The target is a START-like domain-containing protein from Flavobacteriales.

Target sequence: MADKQKIELEFSVKSSVRILYQCLSTSTGLSEWFADDVTIKNDQARFEWDGSVEEAKILGKKQDLFIKYQMLEDEGTDYYFEFAIRIDPLTGDVGLFVTDFAEEDEVDEQSRLWESQINELRHILGG

Starting binder, the first reference: DLAEEIRRLKRRYKRARRELRALLENGDPDDPEDRRALRIVYRAKKFYRRKYRRLKRRYEREQ

The two are predicted to dock like this:
Amino acid sequence: MADKQKIELEFSVKSSVRILYQCLSTSTGLSEWFADDVTIKNDQARFEWDGSVEEAKILGKKQDLFIKYQMLEDEGTDYYFEFAIRIDPLTGDVGLFVTDFAEEDEVDEQSRLWESQINELRHILGG
Amino acid sequence: DLAEEIRRLKRRYKRARRELRALLENGDPDDPEDRRALRIVYRAKKFYRRKYRRLKRRYEREQ
């Protein structure tokens, strides 16, 4: 059994909650920053990176709050990745919370990839 | 030639991992081209690792 470690990251994002959620949950939004192309239909997502296709299912979602994906390769496991949105009660800043899982020797690389991808998201959001 | 394919995939995985390390050490996180390169190389690394493991399990079953 592969042992994946949980990754939990928090980012501040300058955006309305609704616009941010659209970037995390729609074909058009995810295609702007997350993958080369994304198609979401019937709680299934298709991601394309450099001509290679990966598929996922949406395990759960709630408008403006969260969306949880599971790559097909992880089917039958407890591994997933999730975007959640919360407002920081002290600053009013919109927070994007990312949960993911990676093997021990990939945790640092995966975390740094998320930081890079969220920087891309920030650029499309104007911040 | 399953054994040869496994060796080819392992070489591709190792190359992608070296490129990823170089991008993490030398890339500019504020440069959109470096961010795109990082994403591409990381996904390639994961793809080759996954395929290598799948074929290796198959090879071991056939021994």
């Amino acid at each position: 059994m592969a042992d994946k470690q949980k990754i939990e990251l928090e980012f501040s994002v300058k955006s309305s909650v609704r616009i941010l959620y659209q970037c995390l949950s729609t074909s058009t939004g995810l295609s702007e920053w997350f993958a080369d192309d994304v198609t979401i239909k019937n709680d299934q997502a298709r991601f394309e990176w450099d001509g290679s296709v990966e598929e996922a299912k949406i395990l759960g979602k709630k408008q403006d709050l969260f969306i949880k994906y599971q790559m097909l390769e992880d089917e039958g496991t407890d591994y997933y990745f999730e975007f959640a949105i919360r407002i920081d009660p002290l600053t009013g800043d919109v927070g994007l919370f990312v949960t993911d899982f990676a093997e021990e020797d990939e945790v640092d690389e995966q975390s740094r990839l998320w930081e890079s991808q969220i920087n891309e998201l920030r650029h499309i959001l104007g911040g | 030639d399953l054994a040869e394919e496994i060796r080819r995939l392992k070489r591709r995985y190792k190359r992608a991992r070296r490129e990823l390390r170089a991008l993490l050490e030398n890339g500019d996180p504020d440069d959109p081209e470096d961010r795109r390169a990082l994403r591409i190389v990381y996904r390639a690394k994961k793809f080759y690792r996954r395929k290598y493991r799948r074929l290796k399990r198959r090879y071991e079953r056939e021994q």

All the structures here, and every gain, loss or absence of effect, are computational estimates rather than measurements.

## Round 1: Y42->F

Problem: Y42 sits on the binder's helix 2, where it hydrogen-bonds to the target's Q110 and packs against Q110 and L113, both on a target helix. The mutation Y42->F removes only the hydroxyl. Does the ring matter more here, or the polar group?

Solution: The mutation is predicted to stabilize the complex, and F42 enters the reference. The hydrogen bond goes, but the ring still packs on Q110 and L113 and now also reaches E109. Elsewhere, binder K45 gains packing on E106, while R35 loses a hydrogen bond to H123 and R50 a salt bridge with E54. A plausible reading is that an apolar ring suits the L113 side of this patch.

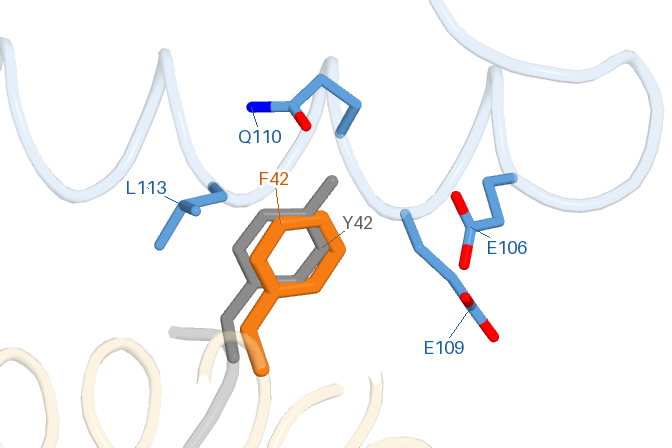
Y42->F, with the old side chain in gray, the new one in orange and target residues E106, E109, Q110 and L113 in blue. Throughout, dashed lines are the polar contacts of just the one model drawn; only those that persist from model to model count as bonds in the text.

## Round 2: R35->W

Problem: R35, on helix 2, packs on the target's S116 and E120 and forms a salt bridge with E120. Tryptophan offers a broad aromatic surface but no charge. What happens when W replaces R at this position?

Solution: This one is predicted to destabilize the complex, so R35 stays. The model does not settle on a dependable placement for W35, so no new contacts can be read. The likely cost is the lost positive charge opposite E120.

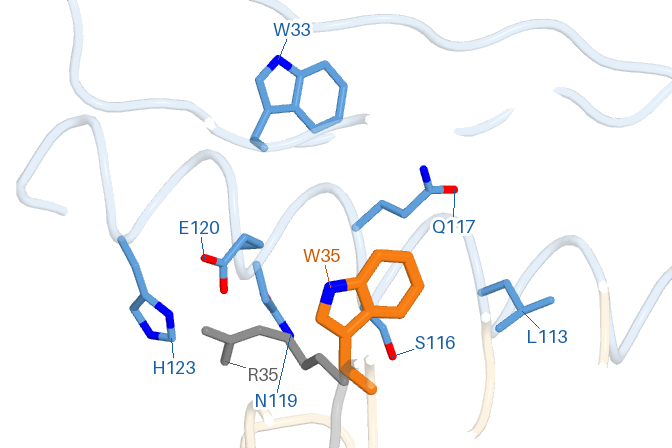
R35->W, drawn with target residues W33, L113, S116, Q117, N119, E120 and H123.

## Round 3: I40->D and F42->R

Problem: Two helix 2 residues change together. I40 packs on the target's D50, in a loop, and F42 packs on E109, Q110 and L113. Both new side chains, D40 and R42, are charged. Can this part of the interface accept them?

Solution: A large destabilization is predicted, and the reference is unchanged. Neither new residue has a trustworthy modelled position. D40 would bring a negative charge towards the negative D50, which may contribute, but the pair was tested only together and the blame cannot be divided.

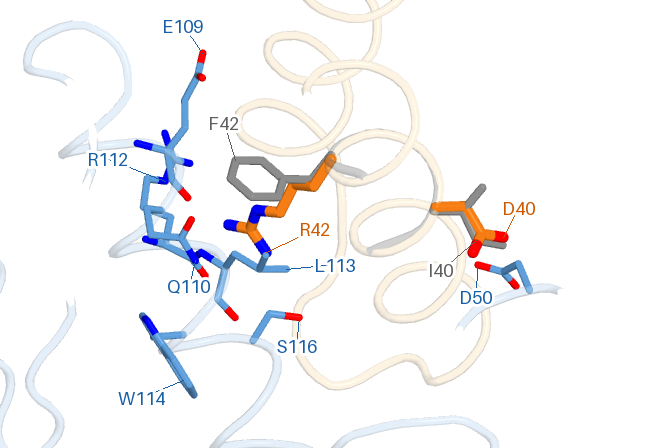
I40->D and F42->R laid onto the earlier design's pose, with target residues D50, E109, Q110, R112, L113, W114 and S116.

## Round 4: R39->Y

Problem: R39 lies mid-helix 2. It forms a salt bridge with the target's D36 and packs on W49, both on strands. Tyrosine could in principle stack on W49, but it carries no positive charge. Which feature counts for more?

Solution: The complex is predicted to be strongly destabilized by Y39, and R39 is kept. The prediction gives no reliable view of how the tyrosine sits. Losing the charge that faces D36 is the simplest explanation, though not a proven one.

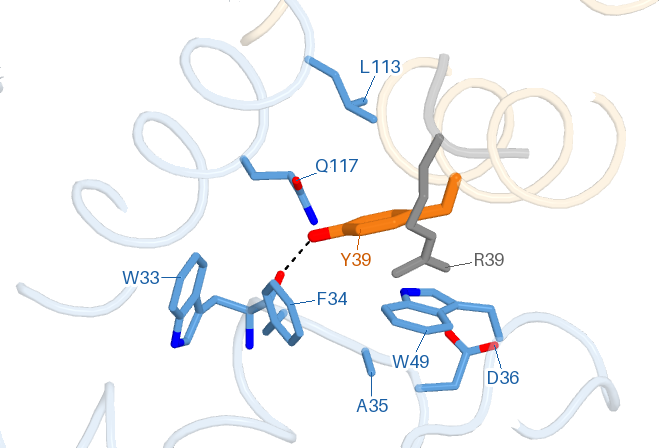
R39->Y, shown near target residues W33, F34, A35, D36, W49, L113 and Q117.

## Round 5: R35->L

Problem: Position 35 returns, with the same arginine packing on S116 and E120 and pairing with E120. Leucine is smaller than tryptophan and purely aliphatic. Does a compact apolar side chain do the job?

Solution: No: R35->L is also predicted to destabilize the complex, and the reference stands. Once more the variant's pose is too uncertain to list contacts. Leucine and tryptophan differ greatly in size but share the absence of charge, which again points to the pairing with E120.

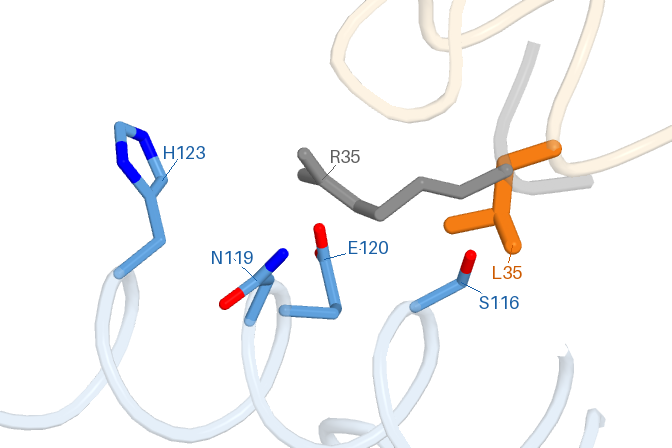
R35->L, with target residues S116, N119, E120 and H123.

## Round 6: R50->H

Problem: R50, further along helix 2, forms a salt bridge with E73 on a target helix. Histidine is shorter and mostly uncharged at neutral pH. Is that enough to face E73?

Solution: Histidine here is expected to destabilize the complex, so the mutation is not carried forward. Where H50 would sit remains unclear in the model. A weaker, less dependable positive charge beside E73 would fit the result.

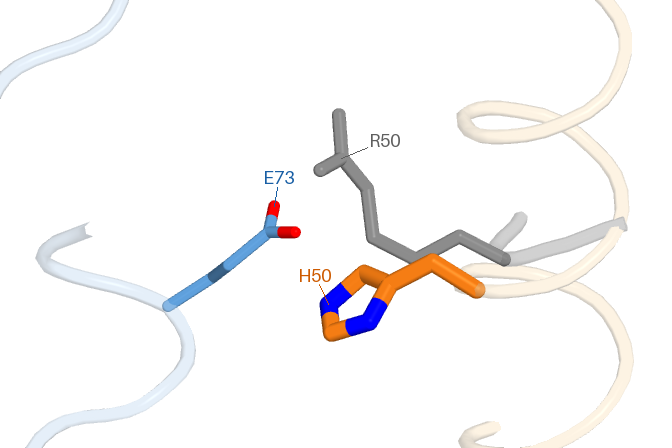
R50->H, beside target residue E73.

## Round 7: P32->N

Problem: P32 stands near the start of helix 2 and makes only marginal contact with the target's E120. Asparagine is polar and lacks proline's rigid ring. With so little contact at stake, does the change matter?

Solution: It does, by prediction: N32 destabilizes the complex, and P32 remains. No firm placement is available for the asparagine. The slight contact with E120 does not explain the loss.

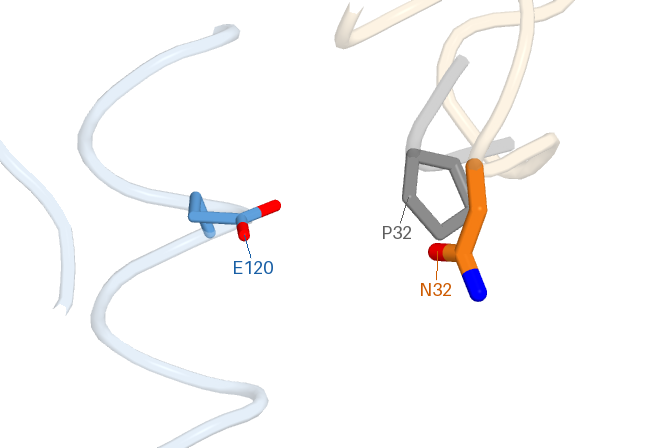
P32->N, beside target residue E120.

## Round 8: R36->N

Problem: R36, on helix 2, forms salt bridges with the target's D36 and D50. Asparagine is polar but shorter and neutral. Can polarity alone stand in for charge between two aspartates?

Solution: Apparently not, since a large destabilization of the complex is predicted and R36 is retained. N36 has no well-defined position to inspect. The loss of positive charge near two acids is the probable cause.

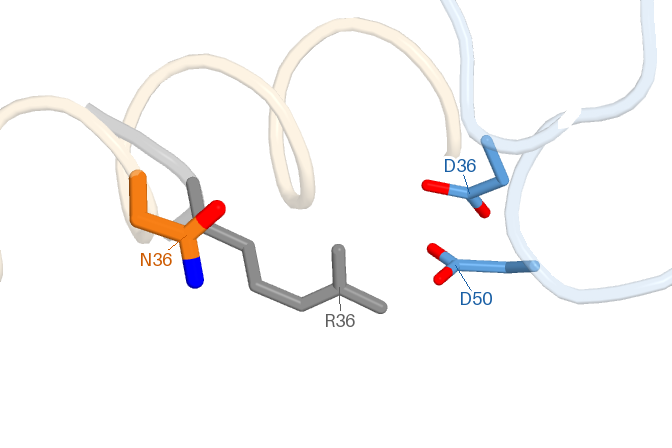
R36->N, with target residues D36 and D50.

## Round 9: R49->K

Problem: R49, on helix 2, forms salt bridges with the target's E103, D105 and E106 and packs on E106. Lysine keeps the positive charge on a different head group. How does the swap fare?

Solution: The complex is predicted to be stabilized, and K49 joins the reference. It keeps the salt bridges with E103 and E106 and the packing on E106, but not the link to D105. Binder R50 regains a salt bridge with E54, while K45 no longer packs on E106. Conserved charge explains why lysine is tolerated; the contacts do not clearly show why it does better.

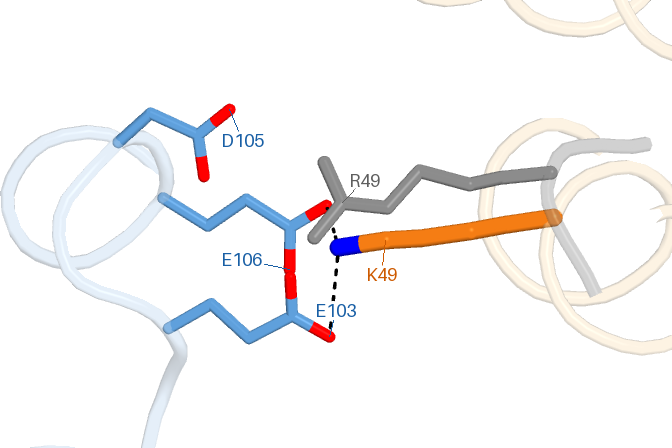
R49->K, with target residues E103, D105 and E106.

## Round 10: F47->R and R61->A

Problem: F47, on helix 2, has no steady contact with the target, and neither does R61 near the end of that helix. The first becomes arginine, the second alanine. What do the two mutations do together?

Solution: Together they are predicted to stabilize the complex, and both are carried forward. R47 hydrogen-bonds to S52, packs on it and forms a salt bridge with E54, both on target strands; A61 touches nothing. R39 gains a hydrogen bond to the backbone of W33, while R35 loses packing on S116, R36 its link to D50 and R50 its link to E54. A positive charge near E54 is a sensible reason, but the pair was not tested separately.

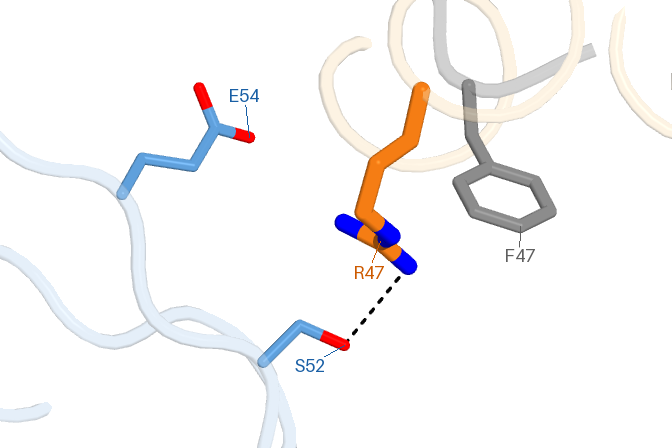
The F47->R mutation of this pair, with target residues S52 and E54.

## Round 11: R35->K and R47->I

Problem: R35 packs on E120 and pairs with it, while the new R47 holds S52 and E54. Lysine at 35 keeps its charge; isoleucine at 47 gives its charge up. Does the interface cope with both changes?

Solution: The pair is predicted to destabilize the complex severely, and the reference does not move. The model places neither new side chain convincingly. Loss of charge opposite E54 may be part of it, but this round cannot say how well K35 would do alone.

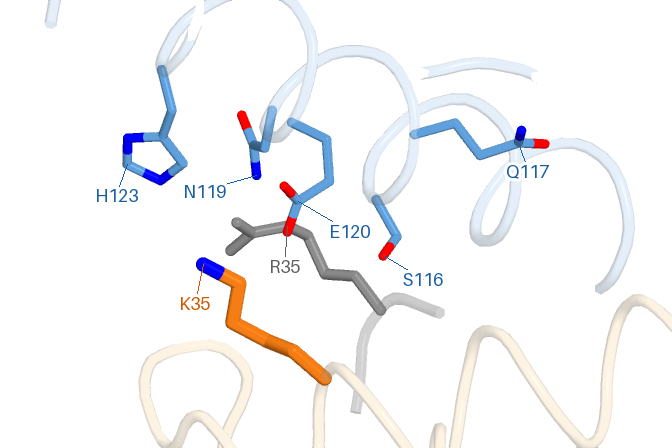
The R35->K mutation of this pair, with target residues S116, Q117, N119, E120 and H123.

## Round 12: L20->F

Problem: L20, on the binder's helix 1, packs on the target's E109. Phenylalanine is larger and aromatic. Is there any use for the extra bulk?

Solution: Predicted stability of the complex improves, and F20 becomes part of the reference. F20 still packs on E109, and neighboring R21 now forms a salt bridge with that residue. In exchange, L24 loses its backbone hydrogen bond to R112, and R39 its bond to the backbone of W33. The larger apolar surface may help, though the mixed contact changes leave this uncertain.

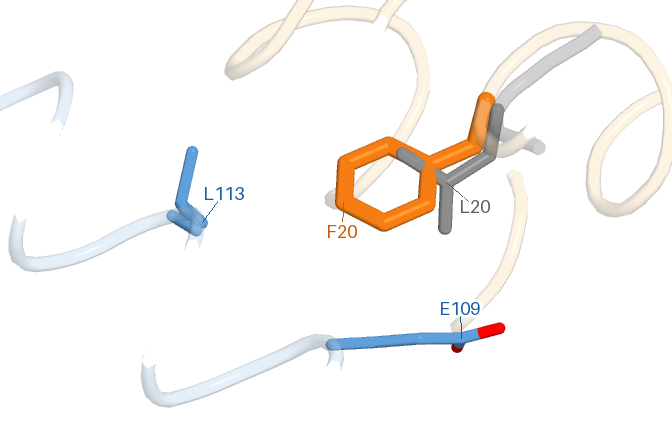
L20->F, with target residues E109 and L113.

## Round 13: R35->L, on the newer reference

Problem: R35 still packs on E120 and forms its salt bridge, but the surroundings now include F20, F42, R47 and K49. Does leucine fare differently in this setting?

Solution: It is predicted to destabilize the complex by a wide margin, so R35 stays. This time L35 has a readable pose, packing on S116, Q117 and E120. R39 also packs on F34 and A35, and K49 pairs with D105. More packing does not rescue the design, consistent with a need for charge facing E120.

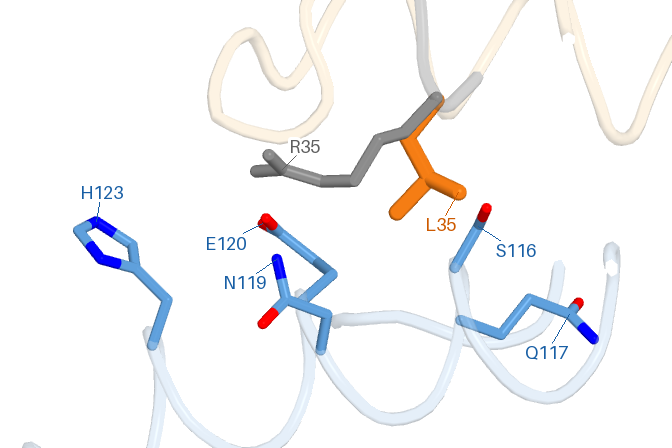
R35->L in the newer reference, with target residues S116, Q117, N119, E120 and H123.

## Round 14: I6->V

Problem: I6, near the beginning of helix 1, has no steady contact with the target. Valine is slightly smaller and equally apolar. Does the complex notice?

Solution: Hardly: the predicted stability of the complex is about the same, and the reference keeps I6. V6 makes no steady contact either, as might be expected of a conservative change away from the target.

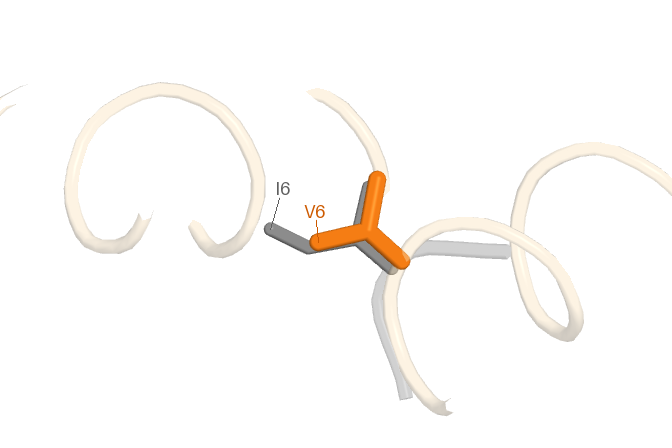
I6->V, with no target residue close enough to be drawn.

## Round 15: R36->I

Problem: R36 now pairs with the target's D36 alone. Isoleucine is apolar and uncharged, unlike the polar asparagine tried before. Does this position accept a greasy side chain?

Solution: Strong destabilization of the complex is predicted, and R36 is kept. I36 makes no steady contact with the target, although R39 recovers its hydrogen bond to the backbone of W33. With both neutral replacements failing in the predictions, charge opposite D36 looks important.

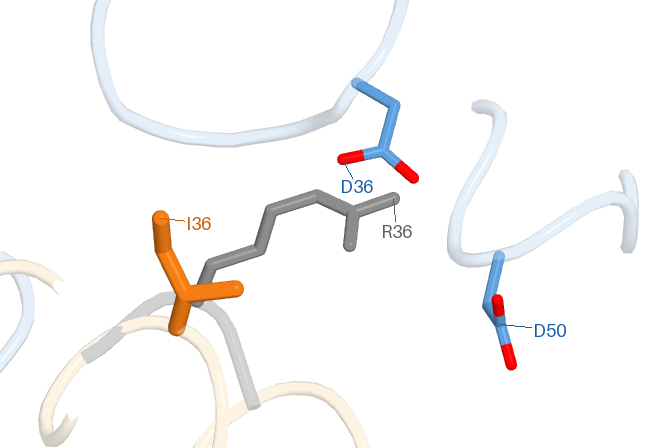
R36->I, with target residues D36 and D50.

## Round 16: R17->A

Problem: R17, on helix 1, has only a glancing contact with the target's E109, which R21 already engages. Alanine removes nearly the whole side chain. Is R17 still needed?

Solution: The predicted effect on the complex is essentially neutral, and R17 remains in the reference. A17 has no steady target contact. So little was touched beforehand that little seems to be lost.

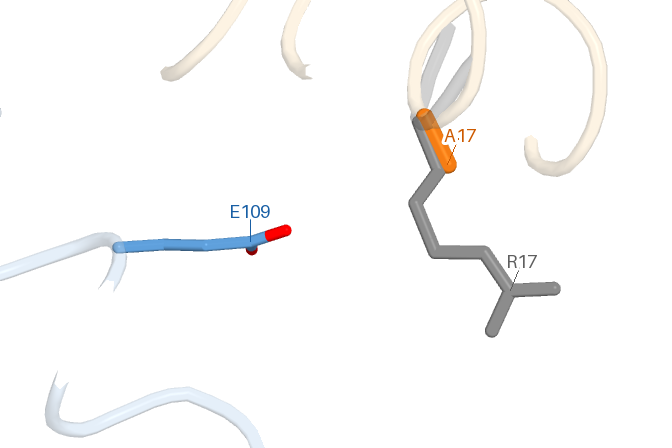
R17->A, beside target residue E109.

## Round 17: K46->Q

Problem: K46, on helix 2, forms a salt bridge with the target's E73 but also lies near the target's K4, a like charge. Glutamine is polar and neutral. Which influence prevails when the charge is removed?

Solution: K46->Q is predicted to stabilize the complex and enters the reference. Q46 only grazes E106. L24 regains packing on E109 and its backbone hydrogen bond to R112, and R50 pairs with E54 again, while R39 loses its salt bridge with D36. Relief of repulsion from K4 is a reasonable inference.

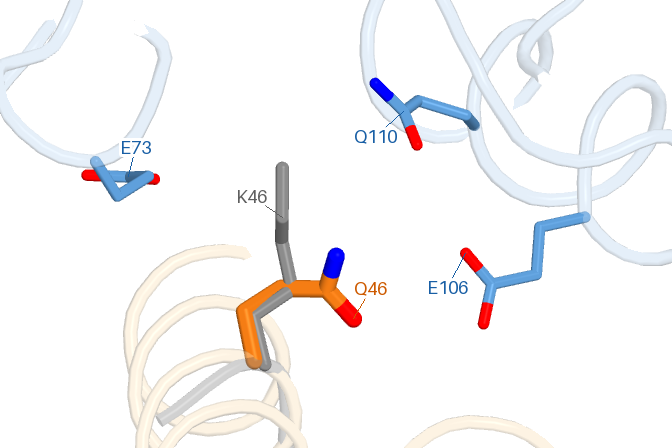
K46->Q, with target residues E73, E106 and Q110.

## What this target wants

The last reference is the best design overall, predicted to form a far more stable complex than the starting binder. It carries L20->F, Y42->F, K46->Q, F47->R, R49->K and R61->A.

Final binder: DLAEEIRRLKRRYKRARREFRALLENGDPDDPEDRRALRIVFRAKQRYKRKYRRLKRRYEAEQ

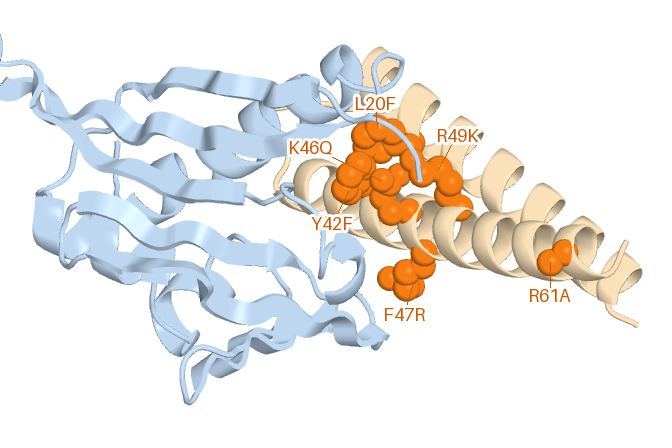
The whole final complex, with the target in pale blue, the binder in pale orange and the side chains that differ from the start as orange spheres.

The predictions favor a binder whose helix 2 sets positive side chains against the target's acidic surface. R35 facing E120 and R36 facing D36 are the best supported, since every neutral replacement tried there does worse; lysine at 35 remains untested on its own. R39 and R50 also look worth keeping, though each rests on a single substitution. At 49, facing E103 and E106, lysine is favored over arginine. At 47, arginine near S52 and E54 is favored, with the caution that it was always changed alongside another residue.

Between these charges the predictions favor apolar contact: phenylalanine at 42 against Q110 and L113, and phenylalanine at 20 against E109. I40 beside D50 is best left alone, although its only test was a joint one. P32 also seems worth keeping, for reasons the contacts do not show.

What to avoid is swapping the arginines that face acids for neutral residues, even ones that pack well. Yet positive charge is not good everywhere: near the target's K4, neutral glutamine at 46 is favored over lysine, and R17 appears dispensable.